Engineer: What is the target?

Analyst: A glutathione peroxidase from Gammaproteobacteria, possibly one domain of the full protein. The site combines loops, helical residues and a strand residue, with several aromatic side chains and accessible backbone. All structures and outcomes here are computed predictions, untested by experiment.

Engineer: The target sequence is: MLKMTALLLTSIATISTANAAGNEWQCPSNLKQSRPTLEAGRLDLCDTVKHTKALLVVNTASMCGFTPQFSGLEALYQEFKDRGLLILGVPTADFGGQEYDDASKTSKVCHANYGVSFPVFHKSCIHCDKPDPLLTLVATASGVTPEWNFYKYIFNPSTGESIGFDSATTPDAKPLRDAITKFLGEH

The starting design, a 64-residue minibinder, is: RPRGLTFDISDRVSIYVQVMDDGEAYADFKLPNGKYEGSELPKNMTDDEMYEYREEIVKDILSR

Predicted complex (target, then binder):
Amino acid sequence: MLKMTALLLTSIATISTANAAGNEWQCPSNLKQSRPTLEAGRLDLCDTVKHTKALLVVNTASMCGFTPQFSGLEALYQEFKDRGLLILGVPTADFGGQEYDDASKTSKVCHANYGVSFPVFHKSCIHCDKPDPLLTLVATASGVTPEWNFYKYIFNPSTGESIGFDSATTPDAKPLRDAITKFLGEH
Amino acid sequence: RPRGLTFDISDRVSIYVQVMDDGEAYADFKLPNGKYEGSELPKNMTDDEMYEYREEIVKDILSR
């Protein structure tokens, strides 16, 4: 004598239209801010990143043996800015304590001494309670954690792809230049 | 005075130097294990003094 147990599995399938077409990068909430730059400037981070064809993010320092790379970064910016490259400098003291507390001293080094024309933010941090959201973005996307000053991260806002380069990779190094041209859609 | 110098001592030790306009100077090193260190250098070094100080840094790194 078999009792028929009718298991009514009523699954309401909520069709979640998860990002059906999308590899499109979505600006995370921690980048939804207006952020001050040195020289009394400001940038809307989400707007800036979203409207940039190729973004190069660099964690910088003023009192560092790598700081002369600012000259090479400026040359790179001048070569590629009209083709859609933006460079953003993010000063930190995380590595060797090599950044001033005084923002005017930081600005004097990058903007006055090295002639940097791309935006540089006020000093931020990586190893702190509120890590820098831009450095967190590019480190996560590239799988490359910054371990010293002047790591370089090329980022594609259309796809969310990033490639990270260490301190010793100079701004004129072929792998970095190749990554920039790739992200600009050239070659 | 150059603003930046790089000294490659061997396949394993590179020294990166900034000399600022006010004579402040900083050296950062990529160690054989791939990790980095930084040091403030004596102010207002001549080229000869910089060369000699580079050798002191190398001796210190190699003695570790």
């Amino acid at each position: 004598m078999l009792k028929m147990t009718a298991l009514l599995l009523t699954s309401i399938a909520t069709i979640s239209t998860a990002n059906a077409a999308g590899n499109e990068w979505q600006c995370p909430s921690n980048l939804k801010q207006s952020r001050p730059t040195l020289e009394a400037g400001r940038l809307d981070l989400c707007d800036t990143v979203k409207h940039t064809k190729a973004l190069l993010v660099v964690n910088t320092a003023s009192m560092c043996g790598f700081t002369p790379q600012f000259s090479g970064l400026e040359a790179l910016y001048q070569e590629f800015k009209d083709r859609g490259l933006l460079i953003l400098g993010v000063p930190t003291a995380d590595f060797g304590g090599q950044e001033y507390d005084d923002a005017s001293k930081t600005s004097k080094v990058c903007h006055a001494n090295y002639g940097v024309s791309f935006p540089v933010f006020h000093k931020s941090c990586i190893h702190c309670d509120k890590p820098d959201p831009l450095l967190t973005l590019v480190a996560t996307a590239s799988g490359v954690t910054p371990e010293w000053n002047f790591y370089k991260y090329i980022f594609n806002p259309s796809t969310g792809e990033s490639i990270g380069f260490d301190s010793a990779t100079t701004p004129d190094a072929k792998p970095l230049r190749d990554a920039i041209t790739k992200f600009l859609g050239e070659h | 005075r150059p603003r930046g110098l790089t000294f490659d001592i061997s396949d394993r030790v590179s020294i990166y130097v900034q000399v600022m306009d006010d004579g402040e100077a900083y050296a950062d090193f990529k160690l054989p294990n791939g990790k980095y260190e930084g040091s403030e250098l004596p102010k207002n070094m001549t080229d000869d003094e910089m060369y000699e100080y580079r050798e002191e840094i190398v001796k210190d790194i190699l003695s570790r």

How do they meet?

Analyst: Through the binder's strands. Its D28 lies against target C64, G65, F66 and W148, hydrogen-bonding to Q98, W148 and the G65 backbone. Binder Y16, Q18 and Y26 line the target's S62 to P68 stretch. Binder Y36 rests on target F66, W148, Y151 and S167, and binder K30 pairs with target D166.

Engineer: Each swap changes the binder, and the best design so far is the baseline. Is P2→M/Q18→N predicted to weaken or strengthen the grip?

Analyst: Strengthen it, so this becomes the baseline. Loop residue P2 has no steady contact, whereas M2 lies on target N113 and Y114. The shorter N18, on strand 2, gives up target S62, T67 and Y114 but keeps its hydrogen bond to the C64 backbone and packs against C64, G65 and P68. Binder D21 also gains bonds to target K108 and N113. Methionine may suit the aromatic Y114, though neither swap is isolated.

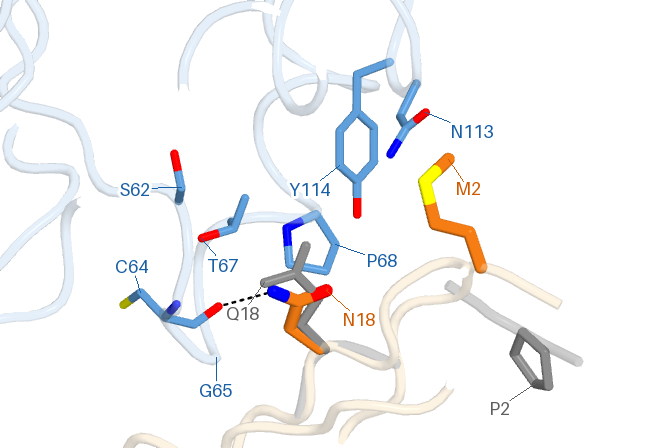
P2→M/Q18→N near target C64, P68, N113 and Y114, with old side chains gray, new ones orange and target residues blue. Here and below, any dashes link polar atoms that lie close in one sampled model; the discussion ignores those that don't recur across predictions.

Engineer: Sort M2→Q/D21→S/Y36→V by prediction: stronger binder, weaker binder or no change.

Analyst: Much weaker. On strand 4, the small V36 keeps only target W148, losing Y151, S167 and the hydrogen bond to D166. The salt bridges from binder positions 21 and 30 also go, although Q2 retains its neighbours. Lost aromatic coverage and charge pairing could both contribute.

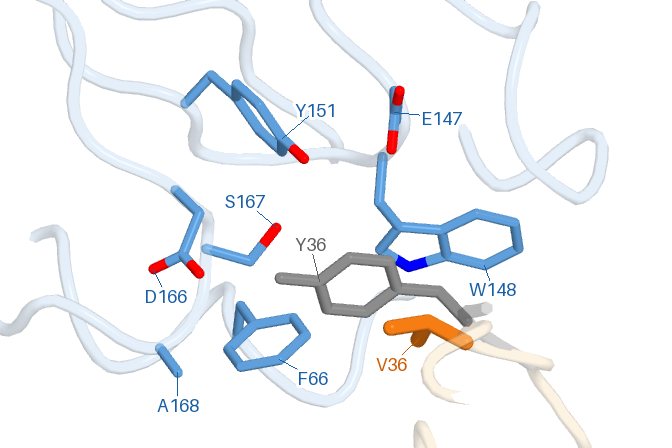
Y36→V beside target W148, Y151, D166 and S167.

Engineer: Is D21→E/Y26→N/G38→A a predicted improvement on the baseline?

Analyst: No, roughly equal, so it is not kept. In its loop, E21 preserves the bonds to target K108 and N113. On strand 3, N26 trades packing on target C64 for a hydrogen bond to the M63 backbone, while A38 settles against W148. These exchanges may balance out.

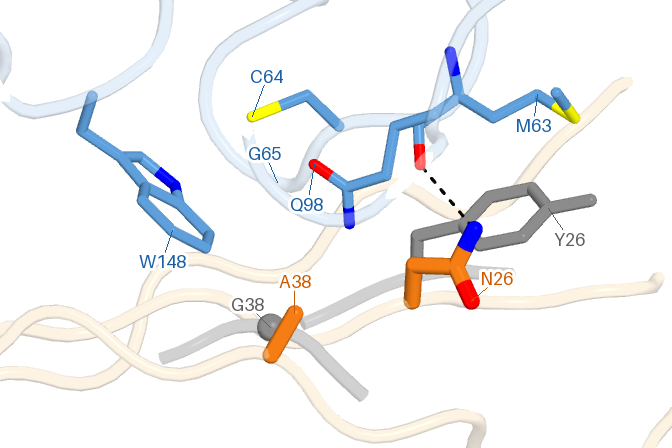
Y26→N/G38→A beside target M63, C64 and W148.

Engineer: Should D21→E/Y26→F weaken or strengthen the grip?

Analyst: Neither; the predicted grip is essentially unchanged. F26 covers target M63 and C64 as tyrosine does, so the hydroxyl looks dispensable. E21 only grazes target K108 and N113 here, suggesting that those bonds are not essential.

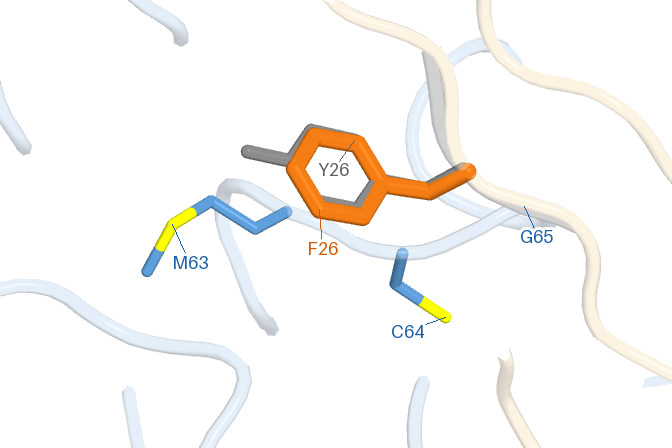
Y26→F beside target M63 and C64.

Engineer: Stronger, weaker or no change for Y16→W/D21→E?

Analyst: Weaker, by prediction. On strand 2, W16 keeps target G65 and F66 and reaches A168. However, E21 loses the K108 salt bridge and scarcely meets N113, binder N18 stops packing on target C64, and binder Y36 leaves Y151. The larger ring may disturb its neighbours in this variant.

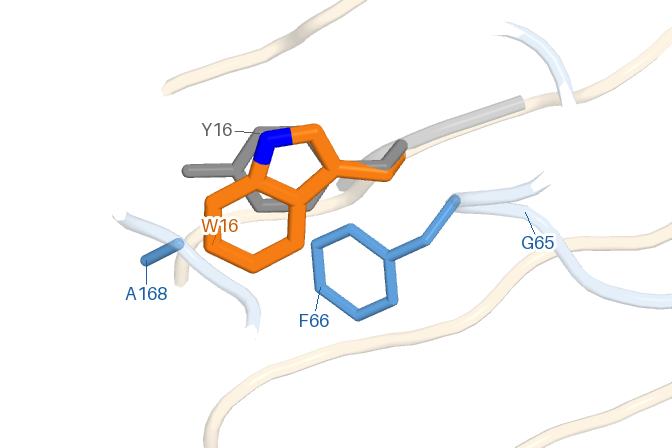
Y16→W beside target G65, F66 and A168.

Engineer: Is V17→S/D28→T/Y36→R expected to beat the baseline?

Analyst: No, it is a large step backward, with no reliable bound arrangement to inspect. V17 hardly meets the target, but D28 on strand 3 supplies central hydrogen bonds and Y36 covers an aromatic patch. Threonine lacks the carboxylate and arginine the ring, so either loss could matter.

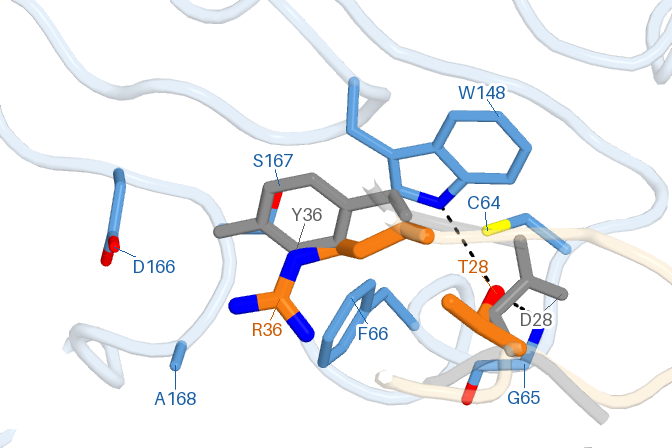
D28→T/Y36→R near target G65, F66, W148 and D166.

Engineer: Does N18→Q/D21→T/Y36→Q loosen or tighten the modelled grip?

Analyst: It loosens it greatly. Q18 recovers its original contacts, including hydrogen bonds to target S62 and Y114. But T21 has no lasting contact, and Q36 keeps only target W148. The extra hydrogen bonds apparently cannot offset the other changes.

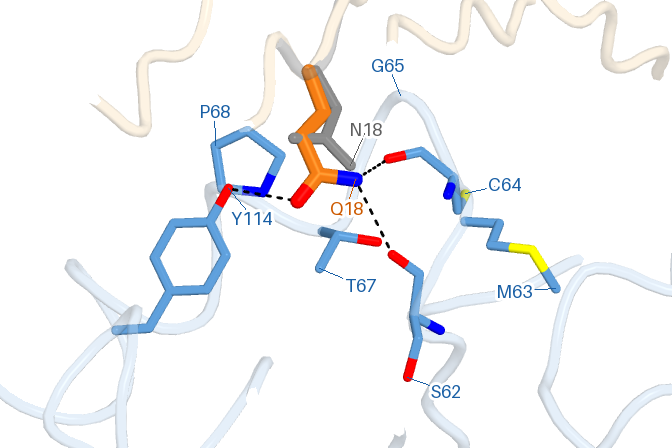
N18→Q near target S62, C64, P68 and Y114.

Engineer: Which bin does the prediction give Y26→F/D28→P/E37→K?

Analyst: Much weaker, and the binder has no dependable placement. F26 is tolerated earlier, and E37 only brushes target W148. P28 is the likeliest cause, since proline removes the hydrogen-bonding side chain and fits poorly in a strand. The charge reversal at 37 could also contribute.

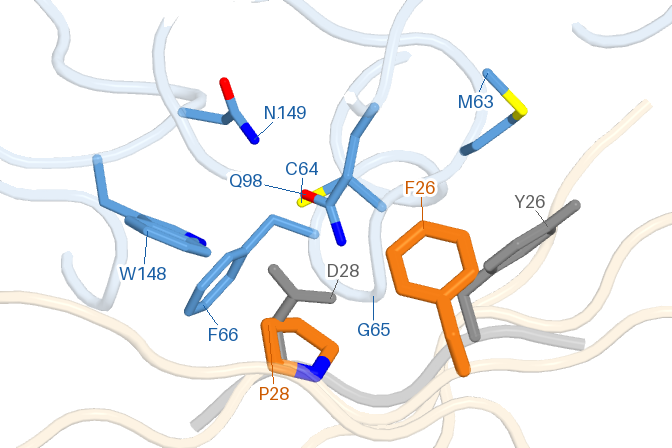
Y26→F/D28→P laid onto the earlier design's pose, near target M63, G65, Q98 and W148.

Engineer: Would Y16→L/A27→L/Y36→F improve on the baseline?

Analyst: No, it is predicted to be far worse, and how it would sit is uncertain. L16 removes the ring over target G65 and F66, L27 adds bulk where alanine skims G65, and F36 lacks the hydroxyl that can bond to D166. Their effects cannot be separated.

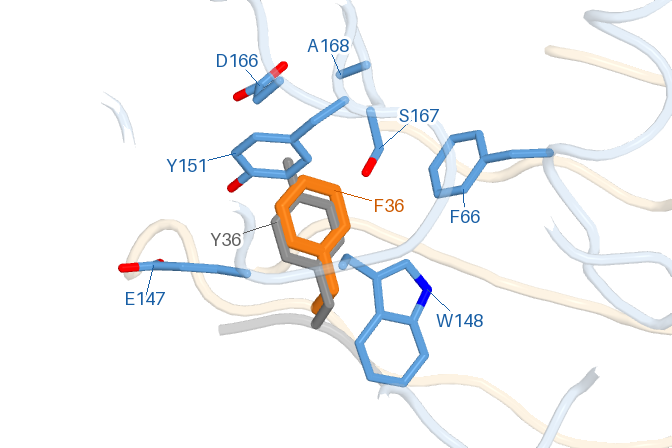
Y36→F near target W148, Y151 and D166.

Engineer: Is the grip expected to weaken or strengthen with D21→E/Y26→F/F29→M?

Analyst: Strengthen, and all three swaps join the baseline. E21 hydrogen-bonds to target N113 without the K108 salt bridge, and F26 stays on M63 and C64. Since D21→E/Y26→F alone is neutral, F29→M makes the difference in this background. Neither residue at 29, on strand 3, steadily touches the target, so contacts do not explain the gain. An adjustment of the binder's own packing is one possibility.

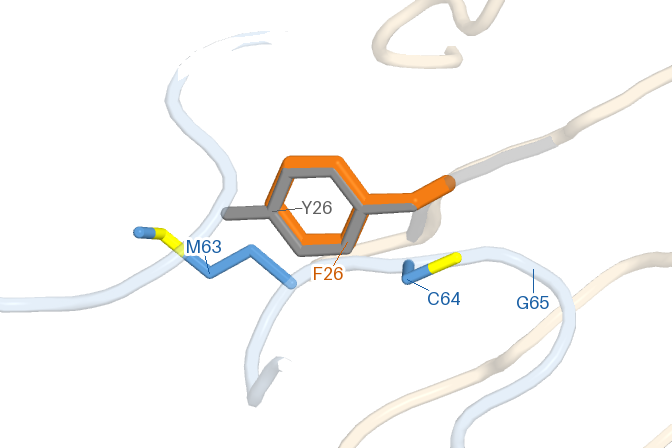
Y26→F next to target M63 and C64.

Engineer: Sort G4→A/Y16→W/I57→K: stronger, weaker or unchanged?

Analyst: Much weaker in the prediction. A4 on strand 1 packs against target P68 and W16 adds A168, while binder N18 loses its packing on C64. Position 57, in the binder's helix, makes no steady target contact either way. The contacts hardly account for the drop; replacing isoleucine with a charged residue might unsettle the fold.

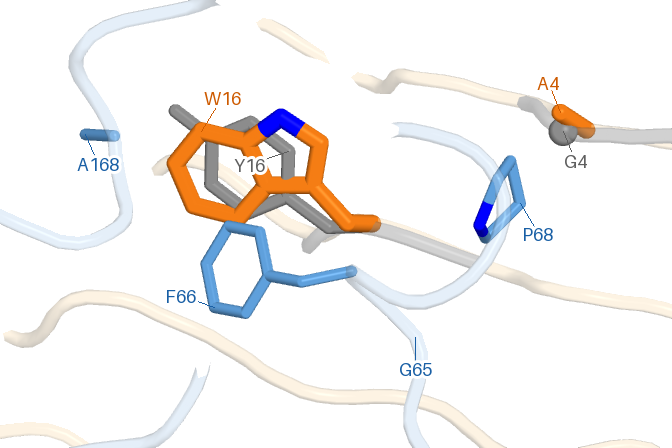
G4→A/Y16→W near target F66, P68 and A168.

Engineer: Is D28→S/Y36→R/E37→R a predicted improvement?

Analyst: No, a large step backward, with no trustworthy docked structure. Serine lacks the reach and charge of D28, and arginines replace both the Y36 ring and the acid beside it. This plausibly dismantles the contacts around target W148.

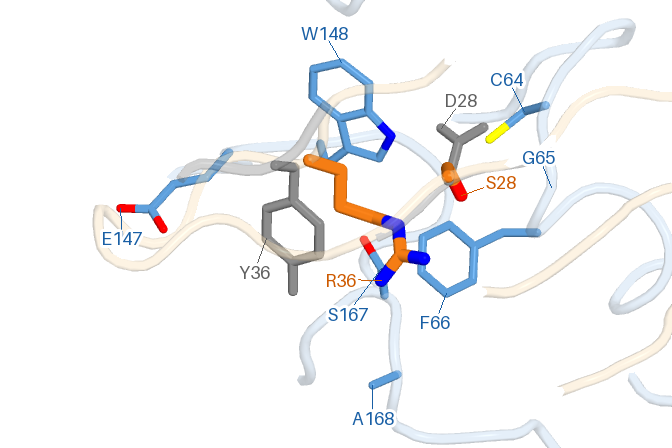
D28→S/Y36→R laid onto the earlier design's pose, near target G65, F66 and W148.

Engineer: What does M2→I/F26→N/K59→R do to the predicted grip?

Analyst: It weakens it sharply. I2 still meets target N113 and Y114, N26 exchanges C64 packing for the M63 backbone bond, and helix position 59 has no steady target contact. N26 appears earlier in a neutral trial, so branched isoleucine may fit less well than flexible methionine, but the contacts leave the cause open.

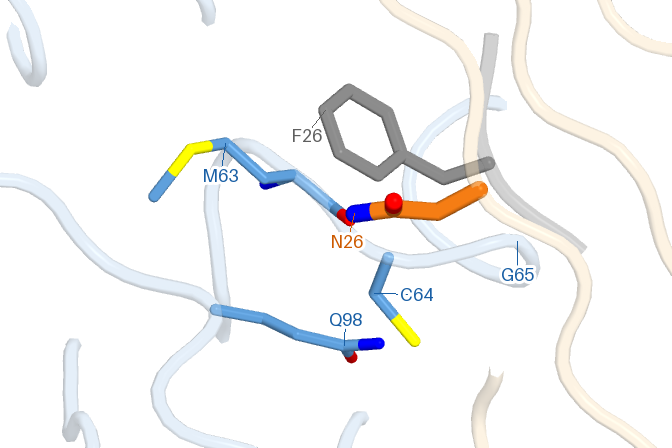
F26→N beside target M63 and C64.

Engineer: Stronger, weaker or no change for Y16→W/M50→I/Y53→W?

Analyst: No predicted change, so the baseline stays. W16 again adds target A168 while binder N18 loses packing on C64. Helix positions 50 and 53 have no steady target contact before or after. Tryptophan at 16 can therefore be accommodated, with no evident benefit.

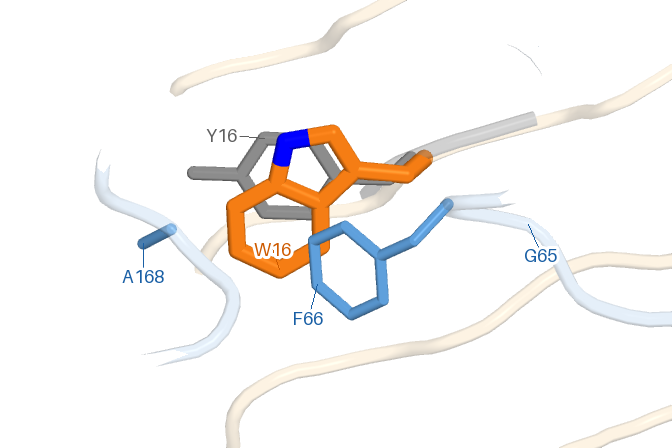
Y16→W next to target G65, F66 and A168.

Engineer: Does M2→S/E21→V improve on the baseline?

Analyst: No, it is predicted to be much worse. S2 keeps target Y114 but loses N113, and valine cannot make E21's side-chain hydrogen bond to N113. Binder N18 gains a bond to Y114 and loses packing on C64. Both swaps loosen the hold on N113, which may explain the drop.

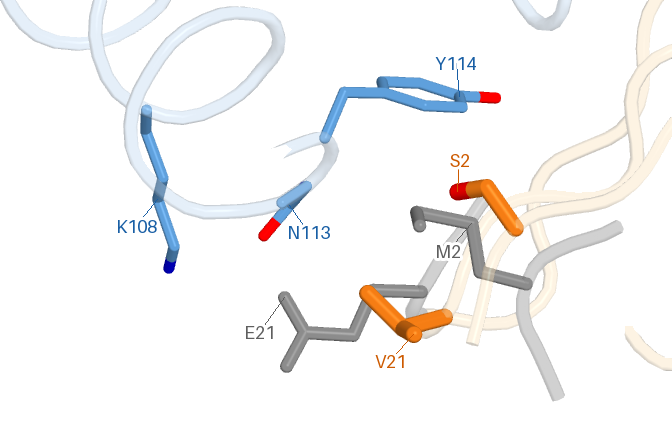
M2→S/E21→V near target K108, N113 and Y114.

Engineer: Is Y16→W/F26→N/R54→L expected to weaken or strengthen the grip?

Analyst: Neither, and it is not kept. W16 reaches target A168, N26 bonds to the M63 backbone, and helix position 54 stays out of steady contact. Binder E21 gains a salt bridge to K108, but binder positions 26 and 28 lose packing on C64. Gains and losses seem to cancel.

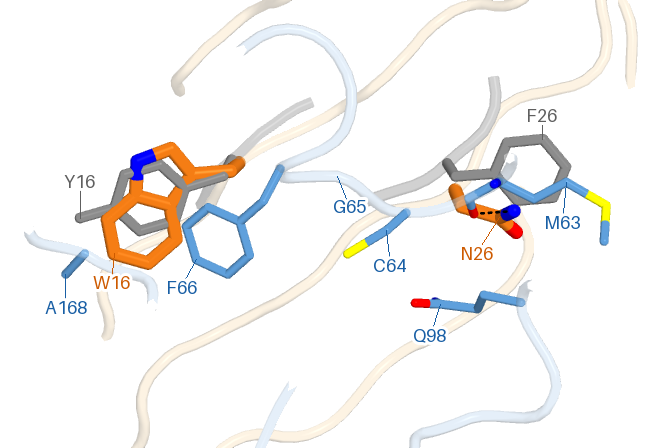
Y16→W/F26→N near target M63, C64, F66 and A168.

Engineer: Which design is best overall?

Analyst: The one carrying P2→M/Q18→N/D21→E/Y26→F/F29→M. It is predicted to be far better than the start, with a confidently modelled interface.

Its sequence is: RMRGLTFDISDRVSIYVNVMEDGEAFADMKLPNGKYEGSELPKNMTDDEMYEYREEIVKDILSR

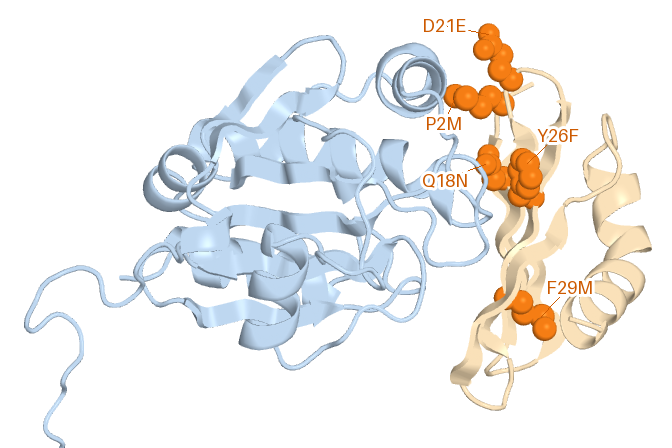
The whole final complex, with the target pale blue, the binder pale orange and side chains that differ from the start as orange spheres.

Engineer: What does this target want from a binder?

Analyst: The predictions favor aspartate at binder position 28, bonding to target G65, Q98 and W148, and tyrosine at 36, covering F66, W148, Y151 and S167. Every variant replacing either fares far worse, though always alongside other swaps.

Around that centre, they favor tyrosine at 16 over target G65 and F66, asparagine at 18 against the C64 backbone, and lysine at 30 opposite D166. Target N113 suits methionine at binder position 2, which also covers Y114, and an acidic side chain at 21. Position 26, beside target M63, accepts either aromatic ring tried and sometimes asparagine. Methionine at 29 appears to help indirectly.

They argue against replacing D28 or Y36, against shrinking M2 while removing the acid at 21, and against adding bulk just for contact: tryptophan at 16 consistently reaches target A168, yet no design carrying it beats its baseline.